Q: The target is glutathione-dependent peroxiredoxin: MTIKAGDRVPDGTLTEFIETETAGCTLGPNAFQVADLVKGKKIALFAVPGAFTPTCSAKHLPGYVEQAAALRAKGIDEIWCVAVNDAFVMGAWGREQQAGGKVRMLADGSALWTTALGLELDLVQRGMGVRSQRYSALIDDGVVKQLNIEAPGKFEVSDAATMLAQA

The starting minibinder is: GHYFDVGYFAFMSRLMKPEVFKAFRQGKLKTEKDFREYFRKNGISEKDIDVFFVFFGVESYSPEELAEAMDDQEKLLKAFREWKKKQ

Structure prediction before any mutation:
């Protein structure tokens, strides 16, 4: 079953490469429970089939980086990029795209959270395992308020401008 | 550290050999149809061609955007190939 507007996001574990040690986090990969991350927060989430891939790098992530201040001015507490990659890959991609301080680069390395949403892309037979579809979601205190799922190979509804209009 | 998505870059390295970028710059690859025909000629399965477009839906780009994305992917694939040689 695919998640829809009005549903609570499932719990799960996402990892993030932390660049600067702070209270409660060590340098390098840190694991977080989704239920903890979403509590009391308004989240603009976008998900991509993979870090460094063409549309993700050329359009999707740069758009949210560019619009980060505008999204926050609309009351978005955090902007998340989620992909089925490990935290090292997501951290490296985020550094290349200068996402620090603007977009959290969250890794669903075993595809467990993505699969729980019903938004997986099965590429096991292609040597890439289970990946994510391209989508965006506006999440308020763990409840999906908007969900925009792209048709395969399209980039029409999950962009930052659409999220900004929905926030 | 290991920042390459090795599965993705191994897949794309197989489809996007240097000759693809040359054909693109020569104006031979503009539409999804062009890319599909090119890949078929080079023995790439329809299933793998479909997956290519999931990652790289070329019809969603303006010509200028597509040229930039192709340049970016060419640079990343070159870097991946160099990294792979050192392993």
């Amino acid at each position: 079953m695919t998640i829809k507007a009005g549903d609570r996001v499932p719990d799960g574990t996402l990892t993030e490469f932390i660049e600067t040690e702070t209270a409660g986090c060590t340098l390098g990969p840190n694991a977080f429970q989704v239920a903890d991350l979403v509590k009391g927060k308004k989240i603009a989430l976008f998900a991509v089939p993979g870090a460094f891939t063409p549309t993700c790098s050329a359009k999707h992530l740069p758009g949210y980086v560019e619009q980060a201040a505008a999204l926050r001015a609309k009351g978005i507490d955090e902007i998340w990029c989620v992909a089925v990659n490990d935290a090292f890959v997501m951290g490296a991609w985020g550094r290349e795209q200068q996402a620090g301080g603007k977009v959290r680069m969250l890794a669903d390395g075993s595809a467990l959270w993505t699969t729980a949403l019903g938004l997986e892309l099965d590429l096991v037979q292609r040597g890439m395992g289970v990946r994510s579809q391209r989508y965006s979601a506006l999440i308020d205190d763990g409840v999906v308020k908007q969900l925009n799922i792209e048709a395969p190979g399209k980039f029409e509804v999950s962009d930052a401008a659409t999220m900004l209009a929905q926030a | 550290g290991h920042y390459f998505d090795v599965g993705y870059f191994a897949f794309m390295s197989r489809l996007m050999k240097p000759e693809v970028f040359k054909a693109f710059r020569q104006g031979k690859l503009k539409t999804e149809k062009d890319f599909r025909e090119y890949f078929r000629k080079n023995g790439i399965s329809e299933k793998d061609i479909d997956v290519f477009f999931v990652f790289f839906g070329v019809e969603s780009y303006s010509p200028e955007e597509l040229a930039e994305a192709m340049d970016d992917q060419e640079k990343l694939l070159k870097a991946f190939r160099e990294w792979k040689k050192k392993q």

A: All structures and all gains, losses and neutral effects described here are computed, not measured.

Q: What does Y3->Q + K47->E do? The binder's Y3 rests on target A92, and its K47 lies against target R126.

A: Predicted affinity rises, and this candidate becomes the template. Both contacts persist, and binder Y8 gains target P54. Removing a positive charge beside the arginine probably relieves repulsion, though neither mutation is tested alone.

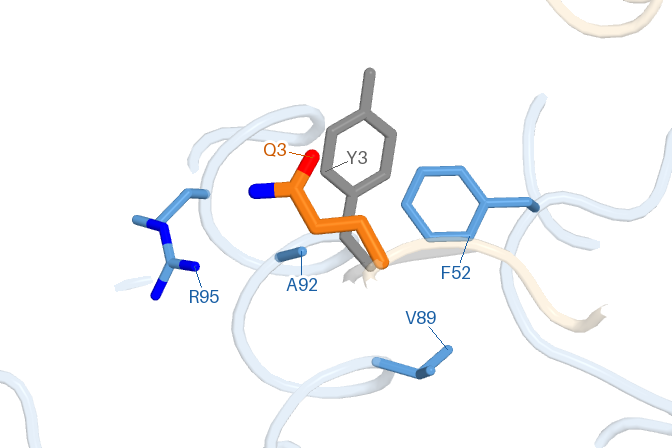
Y3->Q near target A92 and R95, with the old side chain gray, the new one orange and target residues blue. Here and below, any dashes link polar atoms that lie close in one sampled model; the text counts only contacts that most of the models share.

Q: And F11->I, where the binder's first helix meets target M128?

A: Computed binding goes down sharply. Isoleucine still touches M128, as binder Y8 now does, but binder V51 loses target L123. A short, branched side chain may cover the methionine less well than a flat ring.

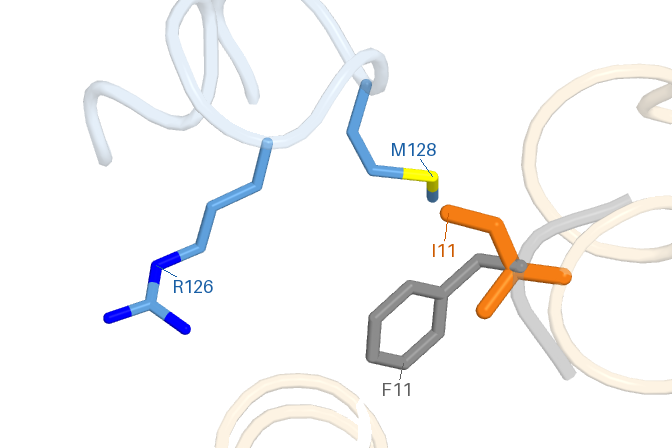
F11->I beside target R126 and M128.

Q: In D48->P + Q73->H, binder D48 forms a salt bridge with target R126, while Q73 hydrogen-bonds to target F52's backbone and touches P54. What happens?

A: Predicted affinity is about level, so the template stays. P48 packs on R126, and H73 on target T53 and P54. The new packing may offset the lost salt bridge and hydrogen bond.

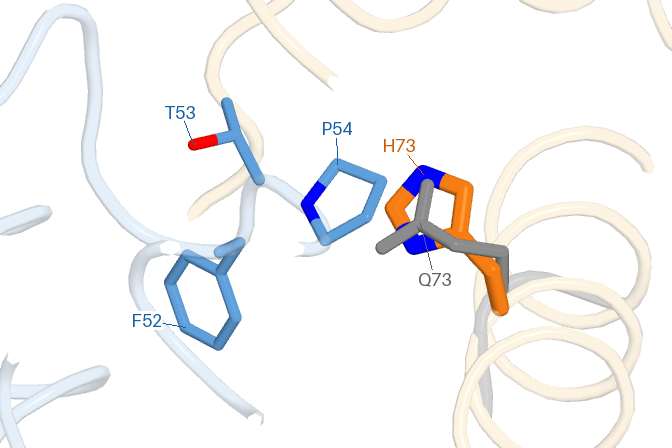
Q73->H with target F52, T53 and P54.

Q: What about Y8->F + F56->Y + S60->A? Binder Y8 contacts target T53 and P54, F56 contacts P54, and S60's backbone bonds to target K59.

A: This is expected to be a weaker binder. Those contacts survive, with F8 adding target M128 and A60 adding target F155. However, binder F9 and Q73 lose their packing and hydrogen bond, respectively, at target F52, which may outweigh the gains.

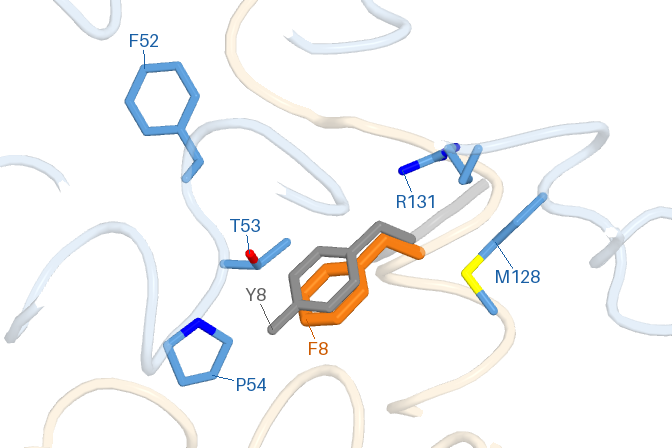
Y8->F near target T53, P54 and M128.

Q: How does D5->S + F9->M fare? Binder D5 hydrogen-bonds to target N85 and pairs with R131; F9 lies on target F52.

A: Predicted affinity falls. Neither replacement holds a steady contact, the binder shifts, and its L76 leaves F52. The charge pair and the aromatic contact plausibly help position the binder, but their shares cannot be separated.

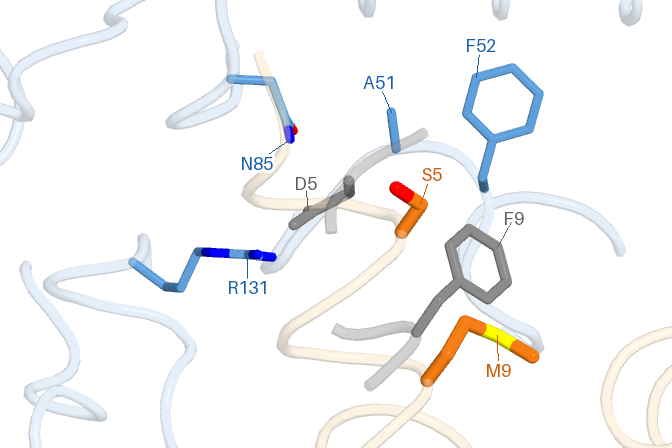
D5->S + F9->M near target F52, N85 and R131.

Q: Take F4->L + F56->E + E65->G. Binder F4 grazes target V89, F56 sits on target P54, and E65 pairs with target K59.

A: It is predicted to bind far worse, with no reliable placement on the target. Possible causes include putting a charge beside proline, deleting the salt bridge and loosening a helix with glycine.

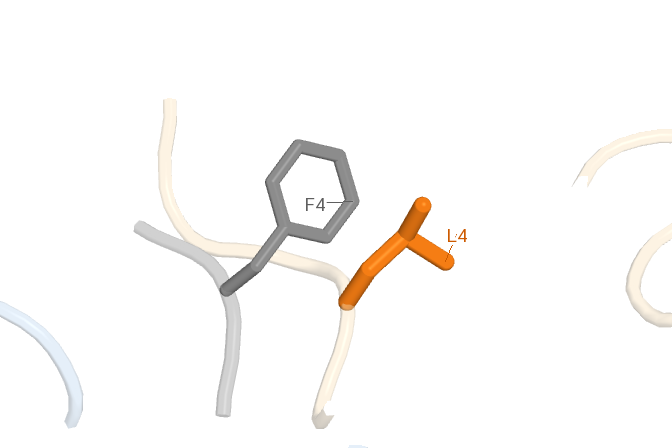
F4->L, with no target residue close enough to draw.

Q: What of G1->V + Y8->N + V51->N? Binder G1 skims target F88, Y8 covers target T53 and P54, and V51 meets target L123.

A: These mutations are expected to hurt badly, and the binder's position becomes uncertain. Two packing residues turn into polar asparagines, which probably suit these largely nonpolar patches poorly.

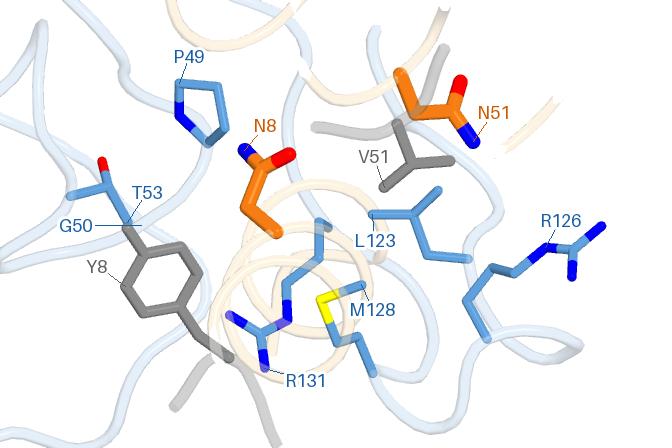
Y8->N + V51->N laid onto the template's pose, near target T53, L123 and M128.

Q: And D48->W + V51->N + L76->W? These binder positions contact target R126, L123 and F52, respectively.

A: Again computed binding drops steeply, without a trustworthy pose. V51->N is shared with the previous candidate, hinting that this site needs a nonpolar residue, although the bulky tryptophans could also be responsible.

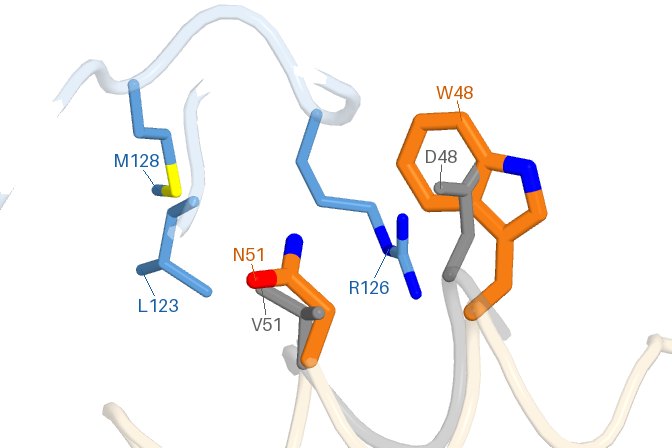
V51->N + D48->W with target L123, R126 and M128.

Q: Consider Q3->W + E47->Y + V54->Y. Binder Q3 touches target A92, E47 touches target R126, and V54 only brushes target L121 and P152, among others.

A: A much weaker binder is expected. Yet W3 spreads over target F88, V89 and A92, Y47 keeps R126, and Y54 reaches target P49, L121 and P152. The contacts do not explain the loss, though a negative charge near R126 is gone.

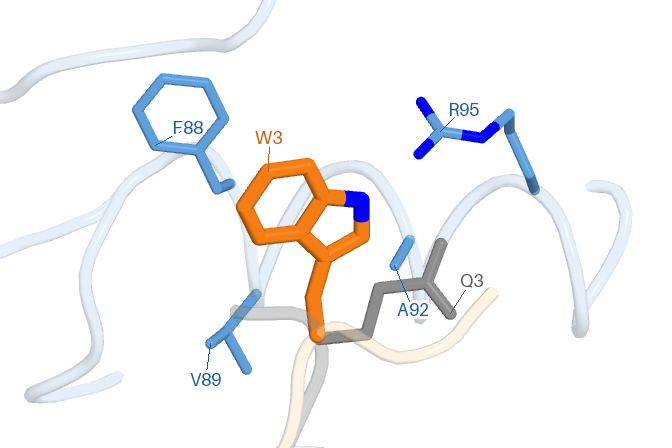
Q3->W beside target F88, V89 and A92.

Q: What comes of G7->H + V54->L + F55->W? Binder G7 and V54 make only light contact, while F55 nestles among target P49, T53, L123 and M128.

A: Computed binding goes down. H7 bonds to target G127's backbone, L54 packs on target L121 and P152, and W55 adds target R131, but binder E47 leaves target R126. Three enlargements may overfill this region.

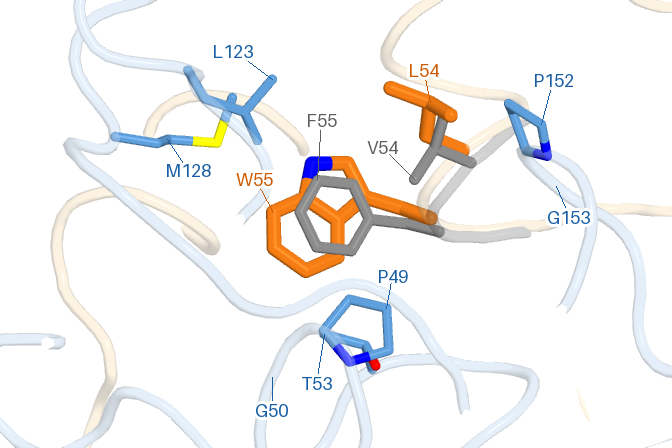
F55->W + V54->L among target P49, T53, L123, M128 and P152.

Q: How about D5->K + L76->P? Binder D5 engages target N85 and R131, and L76 rests on target F52.

A: The candidate is predicted to bind worse. K5 touches F52 in place of its old partners, while P76 and binder F9 are both off that ring. Lysine cannot pair with arginine, and proline probably disturbs the binder's fifth helix.

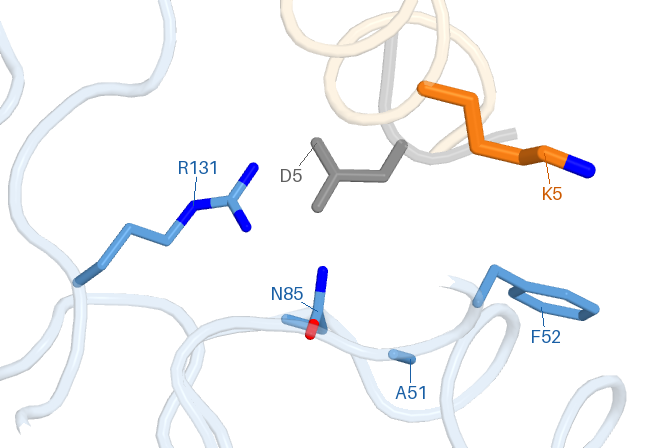
D5->K near target F52, N85 and R131.

Q: What does D48->N do to the binder, given the aspartate's salt bridge with target R126?

A: Predicted affinity hardly moves, and the template is unchanged. N48 hydrogen-bonds to R126, and binder F11 also reaches the arginine. As the proline candidate suggested, this charge seems dispensable.

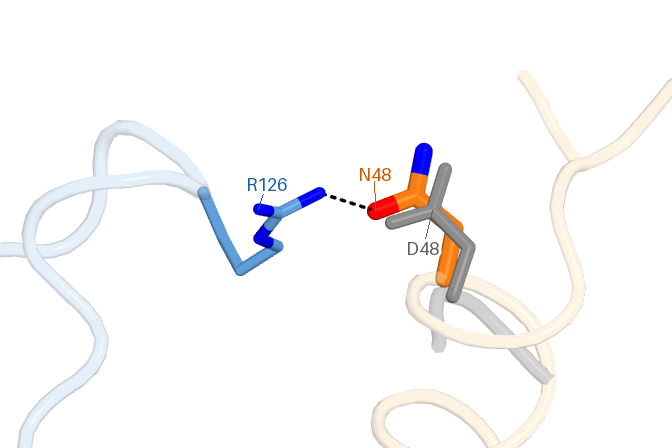
D48->N beside target R126.

Q: And F11->M, at the binder's contact with target M128?

A: It is expected to hurt, though less than isoleucine. The contact remains, and binder Y8 again reaches M128. Both replacements are nonpolar, so the ring's shape seems to matter.

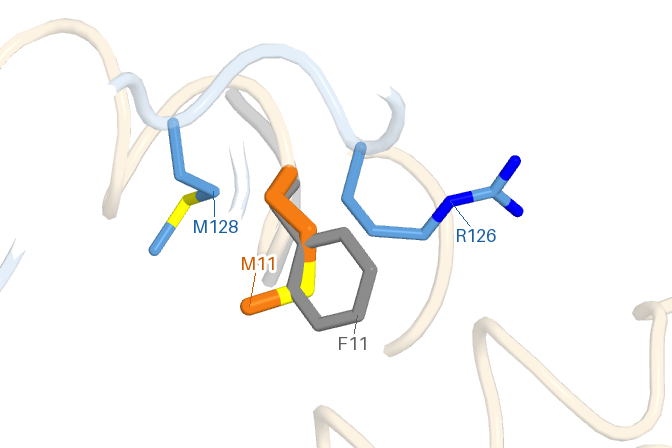
F11->M beside target R126 and M128.

Q: What about E68->R? This glutamate in the binder's fifth helix has no steady target partner.

A: Computed binding goes up, making this the template. The arginine has no steady partner either, so contacts offer no explanation; a longer-range charge effect is possible.

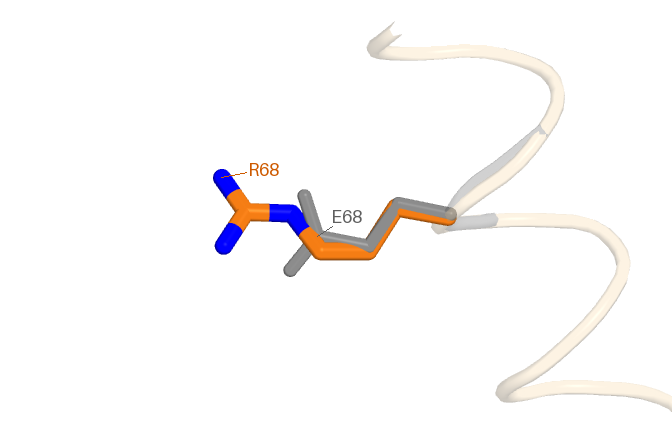
E68->R, with no target residue near enough to show.

Q: How does E47->G + A69->L turn out? Here binder E47 only grazes target R126, and A69 grazes target A58.

A: Predicted affinity falls a long way, although L69 packs on target P54 and A58. Glycine may destabilize the fourth helix while removing a useful charge, or leucine may crowd the interface.

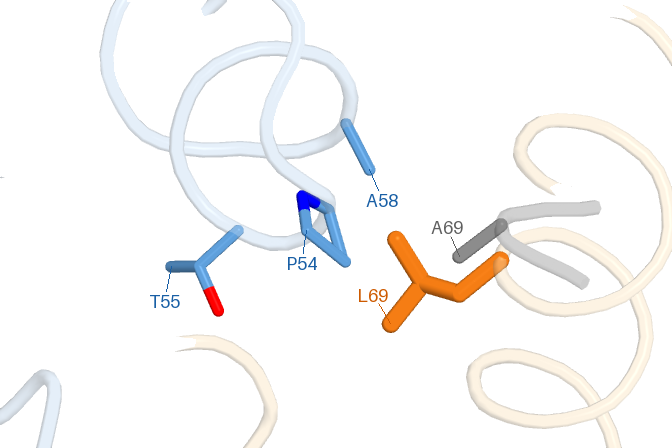
A69->L near target P54, T55 and A58.

Q: What happens with Y61->L? This binder loop tyrosine hydrogen-bonds to target T55's side chain and backbone, and lies against T55 and K59.

A: A stronger binder is expected, and it becomes the template. Leucine keeps only K59, but binder G57's backbone now bonds to T55, S60 bonds to target F155's backbone, and V54 reaches target P49. The smaller side chain apparently lets the loop settle closer.

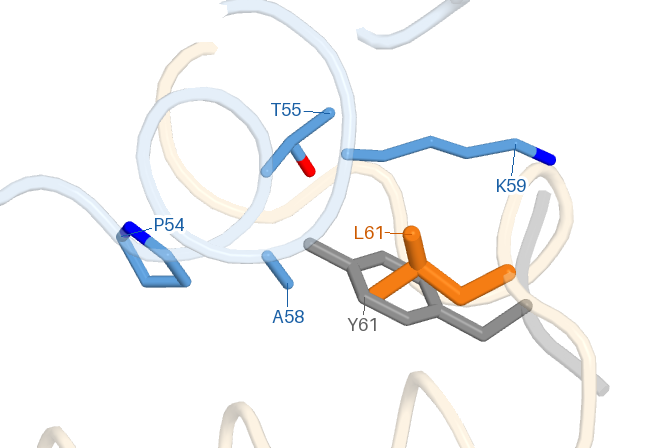
Y61->L beside target T55 and K59.

Q: And F56->A + G57->N + D72->H? Binder F56 lies on target P54, G57's backbone bonds to target T55, and D72 barely reaches target S57.

A: Predicted affinity rises, and the candidate is carried forward. A56 retains P54. N57 hydrogen-bonds to target T55, R134 and G153's backbone, and packs against K154 and F155. H72 bonds to target E96, a like charge near D72 in the starting design. Although binder E47 loses target R126, the added polar contacts probably more than compensate; no mutation can be credited alone.

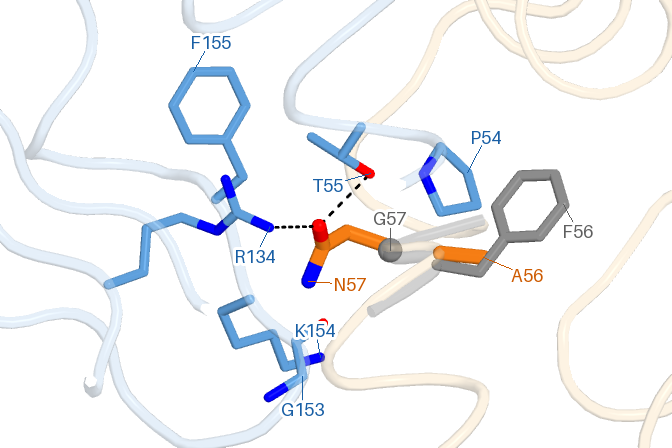
G57->N + F56->A with target P54, T55, R134, G153 and F155.

Q: Which design is best overall?

A: That last candidate, which is predicted to bind far better than the start. It carries Y3->Q + K47->E + F56->A + G57->N + Y61->L + E68->R + D72->H: GHQFDVGYFAFMSRLMKPEVFKAFRQGKLKTEKDFREYFRKNGISEEDIDVFFVFANVESLSPEELARAMDHQEKLLKAFREWKKKQ

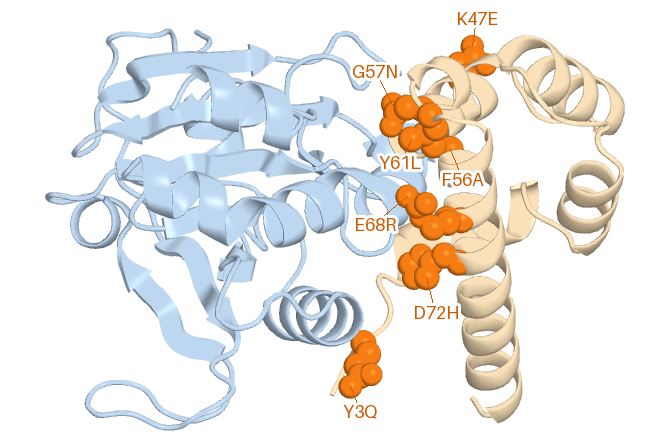
The final complex, with the target pale blue, the binder pale orange and side chains that differ from the start as orange spheres.

Q: What does this target want from a binder?

A: The predictions favor a nonpolar core, with binder F55 among target P49, T53, L123 and M128, V51 on L123, Y8 on T53, and F9 and L76 on F52. The clearest case is binder F11, whose ring on target M128 beats both aliphatic replacements.

Around that core they favor polar partners: binder D5 for target N85 and R131, E65 for K59, N57 for T55 and R134, and H72 for E96, though the evidence for each comes from combined mutations. Leucine suits binder position 61 better than tyrosine, and arginine suits 68 better than glutamate, while 48 tolerates a neutral residue.

They suggest avoiding lysine beside target R126 or R131, polar residues in the core, glycine or proline at binder helix positions 47, 65 and 76, and bulk added simply to touch more of the target.